# Reading the interface between a minibinder and an amino acid-binding protein

The starting design is a helical minibinder of 91 residues that sits with its fourth and fifth helices against the target, the periplasmic amino acid-binding protein of a hydrophobic amino acid ABC transporter from Gammaproteobacteria. Every structure and outcome here is a computed prediction, and none is a laboratory measurement.

Target sequence: MSLKLKTMTLHVVIAGCMSMAFYAQADVKIGVAGPFTGPNATYGAQYWKGASQAVADINAAGGIKGEKIVLVQGDDACEPKQAVAVANRLVDEAKVSAVVGHFCSSSTMPASEVYDEAGILTITPGSTNPQITERGMKDLFRMCGP

Starting binder: DESEKVKEVIEEFKEFIKELFENSEDNFGMPVSEVIYLLKNDEEFFNSFLGMLATAFAILVAKKKDISEEEKKELQEYWENKVLPALEALQ

Predicted structure:
């Protein structure tokens, strides 16, 4: 069973975003941060595939209020120092409105300090291994960040 | 006490989820029972689905003008306390 998202249709549309008439509107930049190199790169690639599909579908349907969604990838290789550097780049250089990520808790915790200071929403995809296991405590580190 | 913007994002996200599953053949090319099966049994499908949901949620928040830091934190907590546990329960 390959990527099932390839069959998603154009009608995945967020309500209230129906206009092709406003091509002059600013892009909405969403950071996608995680391991795109290193031993965990398979997880980063999987998250990226889903994110890319969602954005492709939403943009094909006219974006949000005519604003296109642009993804900005940030590779932290699941390393703490690289996660901080990625977070600073997404905040300061790319100026993203929100971040999907990070993946490894060792990356998410230090990066969250950057995002919290900047007021940037972070949405973490969850556990490092989505197998049928009890993981309840890993994602609690995402909540506080201080 | 939830703000109106927080309530609106949550309701829009719930509606997105409802639409995704109610039209599973259009959205996934398969009936909902197969989607649920893959979410429980296929790691790659699950992770791609998480990427899609996380991105959709982030987009819904990003479209809300002038959302406060407190409101963003409430939405992060909703994702972490309601959405992620529900998805992990499928696993």

On binder helix 4, Asn47 hydrogen-bonds to target Gln46, Ile59 nestles among target Ile30, Ile64 and Ile69, and Phe57 and Val61 meet target Ile123 and Leu121. From helix 5, Lys72, Gln76 and Trp79 hydrogen-bond to the backbone of a target loop at Gly119, Thr122 and Thr124.

Each step alters the baseline, the best design so far. Residues belong to the binder unless assigned to the target.

## Step 1: Phe28Leu, Ala54Phe, Glu88Asn, Gln91Ile

Problem: What do these replacements across helices 2, 4 and 5 and the tail do?

Solution: They bring a large predicted loss. Ala54 only grazes the target, whereas Phe54 presses against target Tyr47, Val100 and Ile123 through Pro125, and the binder shifts. Ile91 loses glutamine's contact with target Ile132. The new ring may be too bulky, though its effect is not isolated.

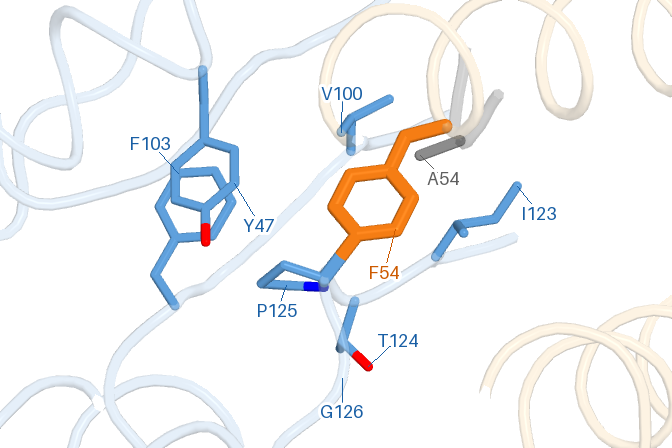
Ala54Phe, with the old side chain gray, the new one orange, and target residues including Tyr47, Val100 and Ile123 blue. In every panel, a dashed line is a polar contact in that particular model; some don't hold up in repeat predictions, and the text doesn't count them.

## Step 2: Asn27Thr, Leu38Lys

Problem: Do threonine in helix 2 and lysine in helix 3 matter?

Solution: Predicted binding is about the same, so the baseline stays. Neither position holds the target steadily, before or after. As the binder shifts, Ser48 gains a hydrogen bond to the backbone of target Gly50, while Leu50 leaves target Tyr47.

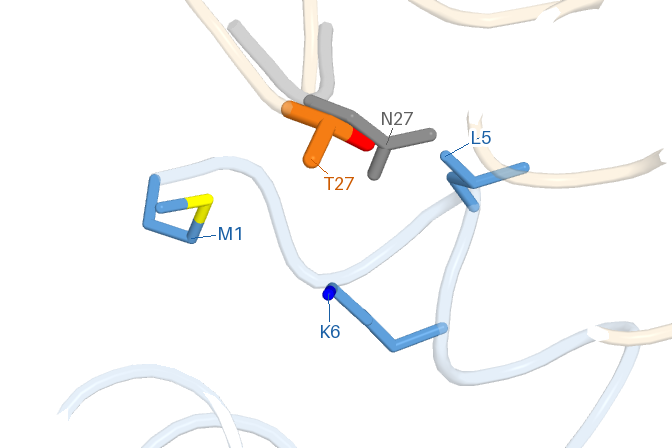
Asn27Thr with target Met1, Leu5 and Lys6, the old binder overlaid on the new pose.

## Step 3: Ser48Glu, Met52Gly

Problem: What happens when helix 4 gains a charge and sheds a side chain?

Solution: The design is a better predicted binder, and both replacements enter the baseline. Ser48 bonds to the backbone of target Gln46; Glu48 instead lies against that residue and forms a salt bridge with target Lys49. Gly52 gives up methionine's packing on target Gly50 and Ala54, perhaps letting the helices sit more comfortably together. Lys73 also gains a salt bridge to target Asp116. Either replacement could be responsible.

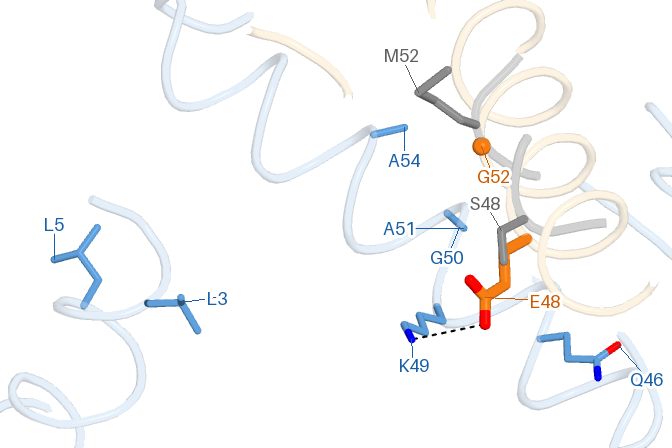
Ser48Glu and Met52Gly with target Gln46, Lys49, Gly50 and Ala54.

## Step 4: Phe57Ile, Glu88Met

Problem: How do isoleucine in helix 4 and methionine in helix 5 fare?

Solution: The modelled interaction gets weaker. Ile57 still meets target Ile123, and position 88 remains marginal. The cost may lie in the binder's movement, which takes Lys14 and Ile17 off target Cys144 and Lys82 off target Met143.

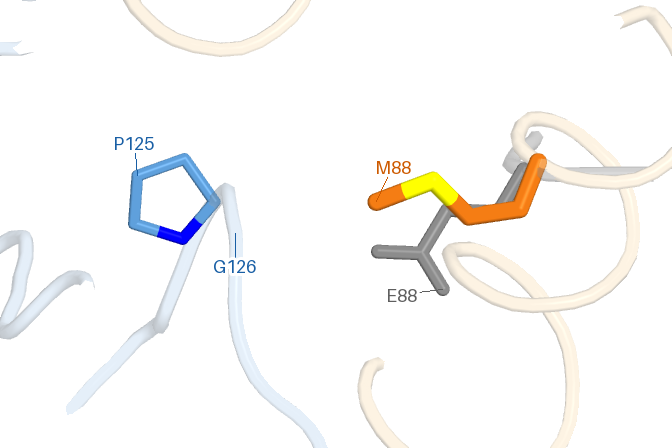
Glu88Met with target Pro125 and Gly126, the old binder overlaid on the new pose.

## Step 5: Tyr78Phe, Lys82Tyr

Problem: What comes of these aromatic replacements in helix 5?

Solution: The prediction hardly moves, and neither is kept. Tyr78 brushes target Met143 and Lys82 rests on it, while neither new ring makes a lasting contact. That patch appears dispensable.

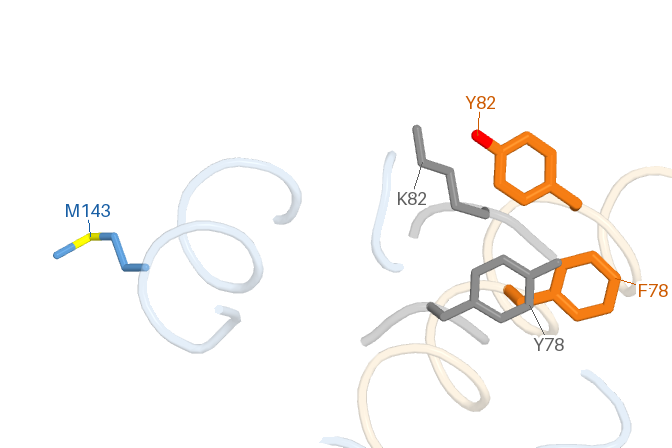
Lys82Tyr and Tyr78Phe with target Met143.

## Step 6: Gly51Gln, Gln76Leu

Problem: What if helix 4 gains a glutamine and helix 5 loses one?

Solution: The result is a much poorer predicted binder. Gln51 fills space against target Tyr47, Gly50 and Ala51, which glycine only skims. Leu76 cannot reproduce glutamine's hydrogen bonds to the backbone and side chain of target Thr122, and rests on target Leu121 instead. The Lys73 salt bridge and Trp79 hydrogen bond also disappear. Crowding and lost polar bonds may both contribute.

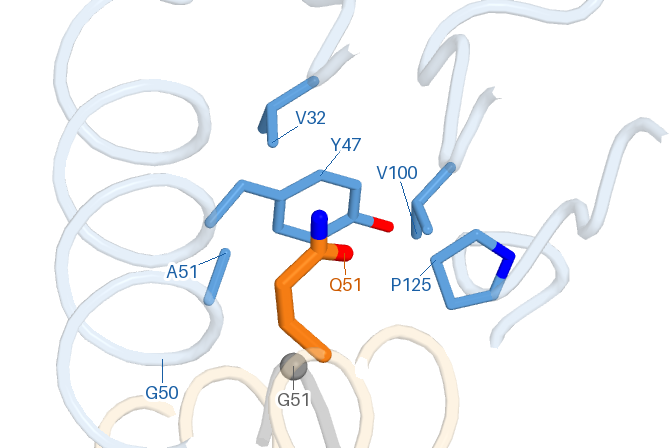
Gly51Gln with target Tyr47, Gly50 and Ala51.

## Step 7: Glu48Lys, Ile59Glu, Glu69Arg, Gln76Ser

Problem: How do helices 4 and 5 take altered charges and a shorter polar residue?

Solution: The predicted loss is large. The binder cannot be placed reliably, so its new contacts are unknown. Judging from the old ones, Lys48 would face a like charge in target Lys49, Glu59 would bury a charge among target isoleucines, and Ser76 might fall short of target Thr122.

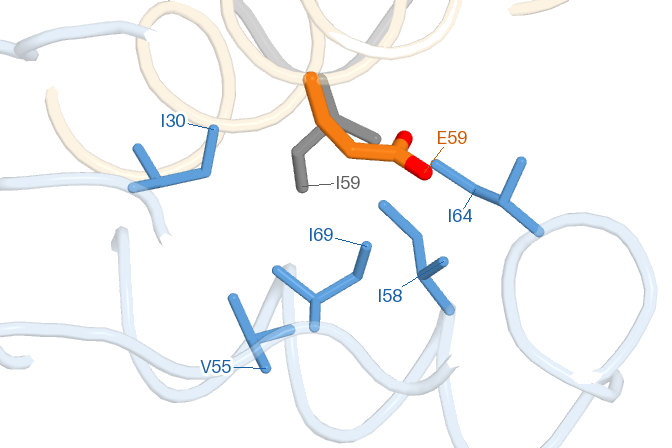
Ile59Glu overlaid on the earlier design's pose, with target Ile30, Ile58, Ile64 and Ile69.

## Step 8: Gly52Met, Gln76Leu

Problem: What follows when methionine returns to helix 4 alongside leucine in helix 5?

Solution: The modelled interaction weakens. Met52 leans on target Gly50, Gln53 and Ala54, but Leu76 loses the hydrogen bonds to target Thr122, and Lys73 parts from target Asp116. The added packing does not appear to make up for them.

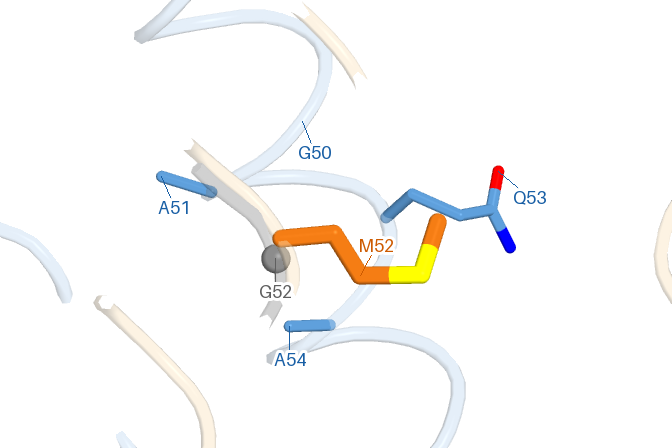
Gly52Met with target Gly50, Ala51, Gln53 and Ala54.

## Step 9: Glu48Gln, Ile59Val, Glu69Gly, Lys72Arg

Problem: What is the effect of removing two acids and making two conservative swaps in helices 4 and 5?

Solution: Predicted binding holds roughly level, and the baseline stands. Gln48 still lies against target Gln46 and Lys49, suggesting that the salt bridge is not essential. Val59 keeps hydrophobic contact with target Ile58 and Ile64. Gly69 lets go of target Gly119, while Arg72 lies along that loop without lysine's hydrogen bond.

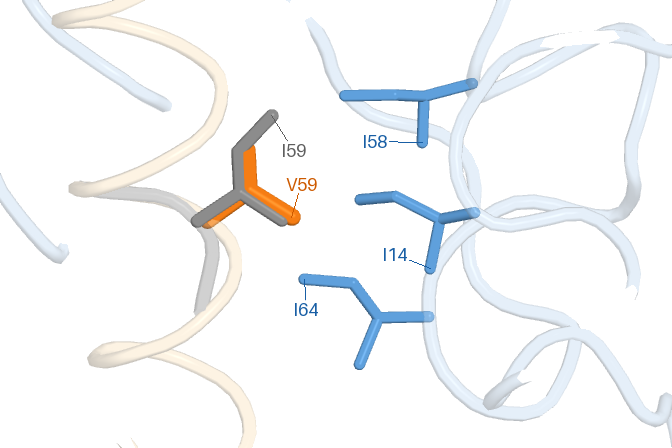
Ile59Val with target Ile14, Ile58 and Ile64, the old binder overlaid on the new pose.

## Step 10: Phe13Met, Gln76Tyr

Problem: What happens when helix 1 loses a ring and helix 5 gains one?

Solution: This is a poorer predicted binder. Position 13 has no lasting target contact either way. Tyr76 still touches target Thr122 but makes neither of glutamine's hydrogen bonds, which suggests that packing alone is insufficient here.

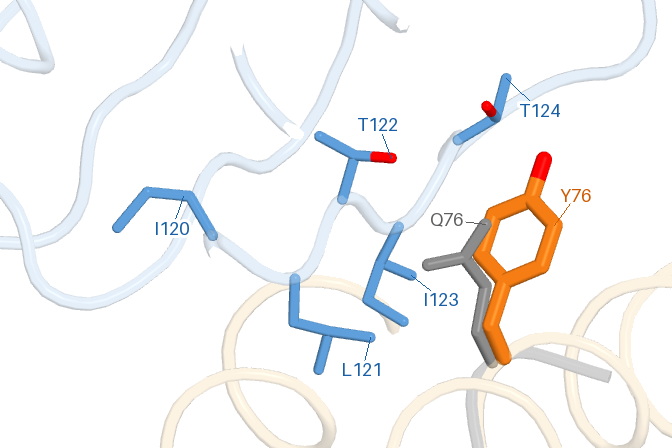
Gln76Tyr with target Ile120 through Thr124.

## Step 11: Gly52Leu, Val61Trp

Problem: How does helix 4 fare with larger hydrophobic side chains?

Solution: The pair gives a predicted loss. Leu52 reaches target Leu3, Leu5, Gly50, Gln53 and Ala54, while Trp61 meets target Leu121 just as valine does. The binder gains contacts near the target's N-terminus, but Ile59 leaves target Ile30. The extra bulk may displace it from a better seat.

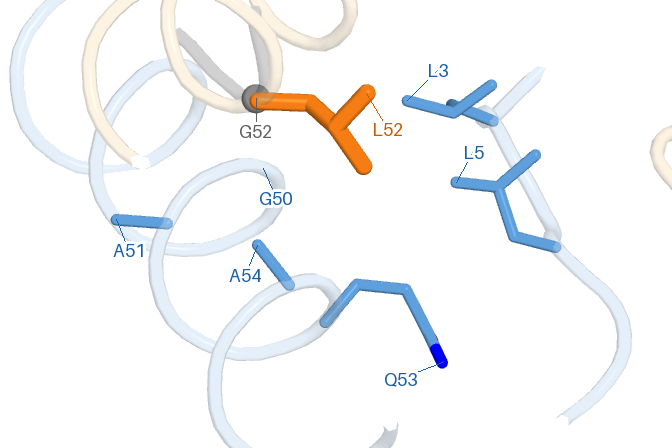
Gly52Leu with target Leu3, Leu5, Gly50 and Ala54, the old binder overlaid on the new pose.

## Step 12: Asn47Gln, Gln76Asn

Problem: Does it matter if an amide lengthens in helix 4 and another shortens in helix 5?

Solution: The modelled interaction gets far weaker. Gln47 touches target Tyr43 and Gln46 but loses asparagine's hydrogen bond to the latter. Asn76 only brushes target Thr122, without bonding. Since the amide groups are preserved, reach and geometry are the likely explanation.

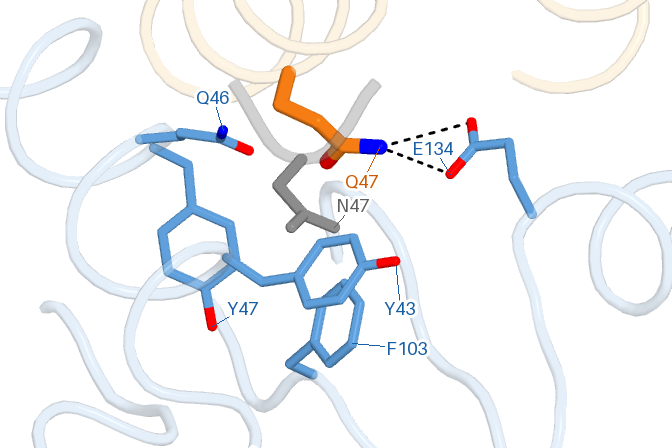
Asn47Gln with target Tyr43, Gln46 and Tyr47.

## Step 13: Glu44Asn, Ala62Val, Pro85Tyr, Leu90Phe

Problem: What do these replacements along helices 4 and 5 produce?

Solution: There is no clear predicted gain or loss, and none is retained. Asn44 adds a hydrogen bond to target Gln46, Val62 settles on target Ser97, and Phe90 newly reaches target Gly136, Met137 and Leu140. Contacts lost by Lys14 and Lys82 may offset these, or the additions may be worth little.

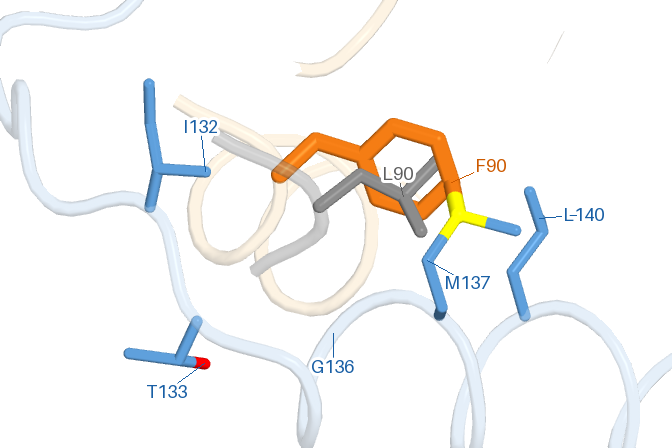
Leu90Phe with target Gly136, Met137 and Leu140.

## Step 14: Asn23His, Lys63Ser, Lys64Arg, Glu88Gln

Problem: What results from polar swaps in two loops and in helices 4 and 5?

Solution: The modelled interaction gets stronger, and all four join the baseline. His23, Arg64 and Gln88 have no stable target partner, and Ser63 touches target Ile64 as lysine does. The binder shifts, bringing Ala58 onto target Ile123 while losing other contacts, including the bond from Lys72 to target Gly119. These contacts do not clearly explain the gain.

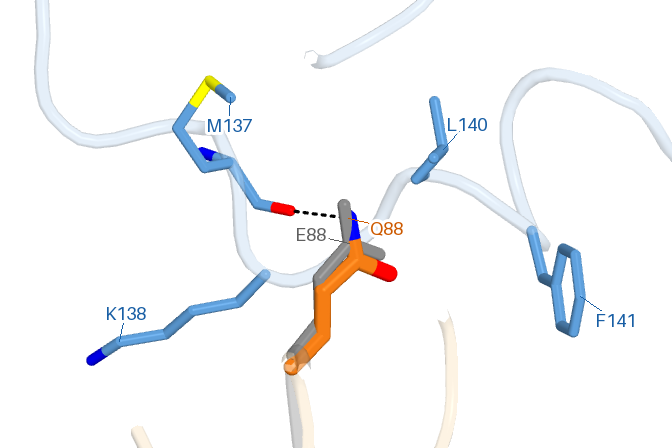
Glu88Gln with target Met137, Lys138, Leu140 and Phe141, the old binder overlaid on the new pose.

## Step 15: Asn27Asp, Gly52Asp, Ala62Pro, Glu69Asp

Problem: How does the design respond to three aspartates and a proline?

Solution: It becomes a poorer predicted binder. Asp27 in helix 2 gains hydrogen bonds to target Lys4 and Thr7, but Asp69 slips away from target Gly119. Asp52 puts a charge against nonpolar target Leu5, Gly50 and Ala54, which is probably costly, and Pro62 may strain helix 4.

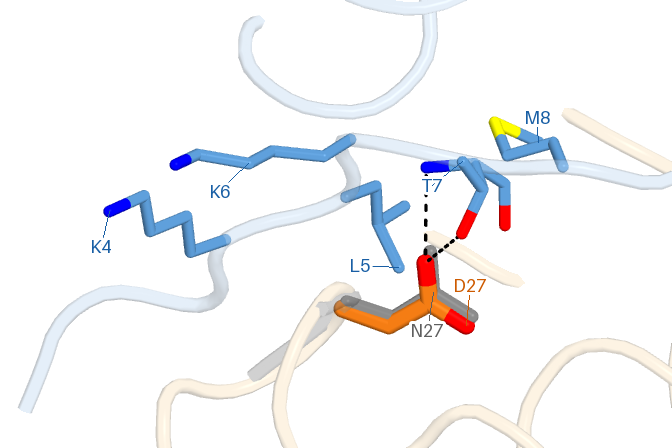
Asn27Asp with target Lys4 through Met8, the old binder overlaid on the new pose.

## Step 16: Asp26Phe, Leu60Phe

Problem: What do phenylalanines in helices 2 and 4 do?

Solution: Predicted binding is essentially unchanged, so neither is kept. Asp26 grazes target Lys4, whereas Phe26 lies on target Ala54 and Asp57 in a shifted pose. Phe60 gains target Ile64, while Leu50 loses target Tyr47. New contacts need not add up to a predicted gain.

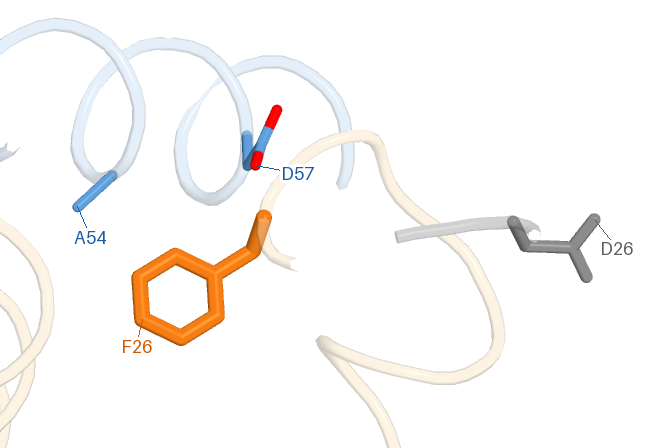
Asp26Phe with target Ala54 and Asp57, the old binder overlaid on the new pose.

## Step 17: Asn27Tyr, Lys82Glu

Problem: What about a ring in helix 2 and a charge reversal in helix 5?

Solution: The modelled interaction is about as strong as before, and the baseline stays. Tyr27 firms up a glancing contact with target Thr7. Glu82 lands near the like charge of target Asp139, where lysine has no steady partner. These effects may be small or may cancel.

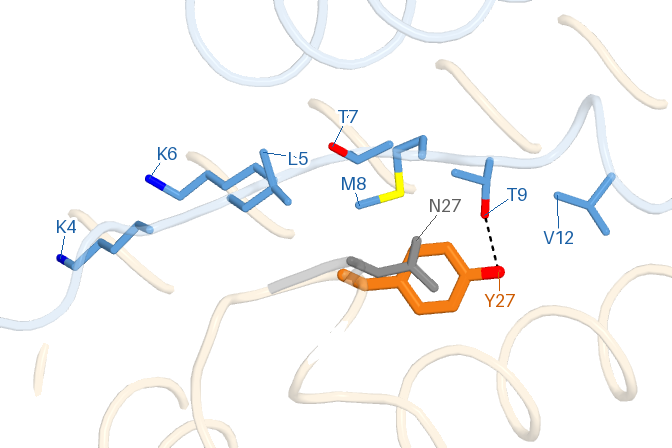
Asn27Tyr with target Lys4 through Thr9 and Val12.

## The final design

The best design comes from step 14. It carries Asn23His, Ser48Glu, Met52Gly, Lys63Ser, Lys64Arg and Glu88Gln, and is a better predicted binder than the start, with a confidently modelled interface.

Final binder: DESEKVKEVIEEFKEFIKELFEHSEDNFGMPVSEVIYLLKNDEEFFNEFLGGLATAFAILVASRKDISEEEKKELQEYWENKVLPALQALQ

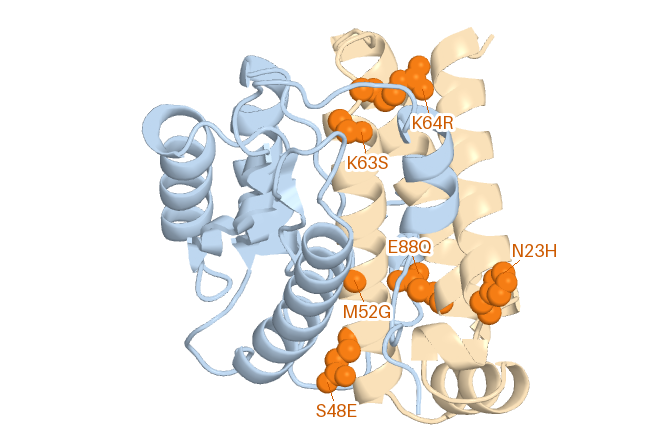
The final complex, with the target pale blue, the binder pale orange and side chains that differ from the start as orange spheres.

## What this target wants

No replacement is tested alone, so these preferences are inferences.

The predictions favor polar side chains of well-matched length. Gln76 bonds to target Thr122, and every design replacing it shows a predicted loss. Asn47 bonds to target Gln46 and Tyr47, Trp79 to the backbone of target Thr124, and Lys73 pairs with target Asp116. Glutamate or glutamine suits position 48, beside target Lys49.

They also favor a hydrophobic face on helix 4: Leu50 on target Tyr47 and Pro125, Phe57 and Ala58 on target Ile123, Val61 on target Leu121, and isoleucine or valine at 59 against the target's isoleucine cluster. Where that helix runs close to the target, small residues fare best: Gly51, Gly52 and Ala54.

The predictions argue against bulk at those tight positions, charge against nonpolar patches, and trading the central hydrogen bonds for extra packing.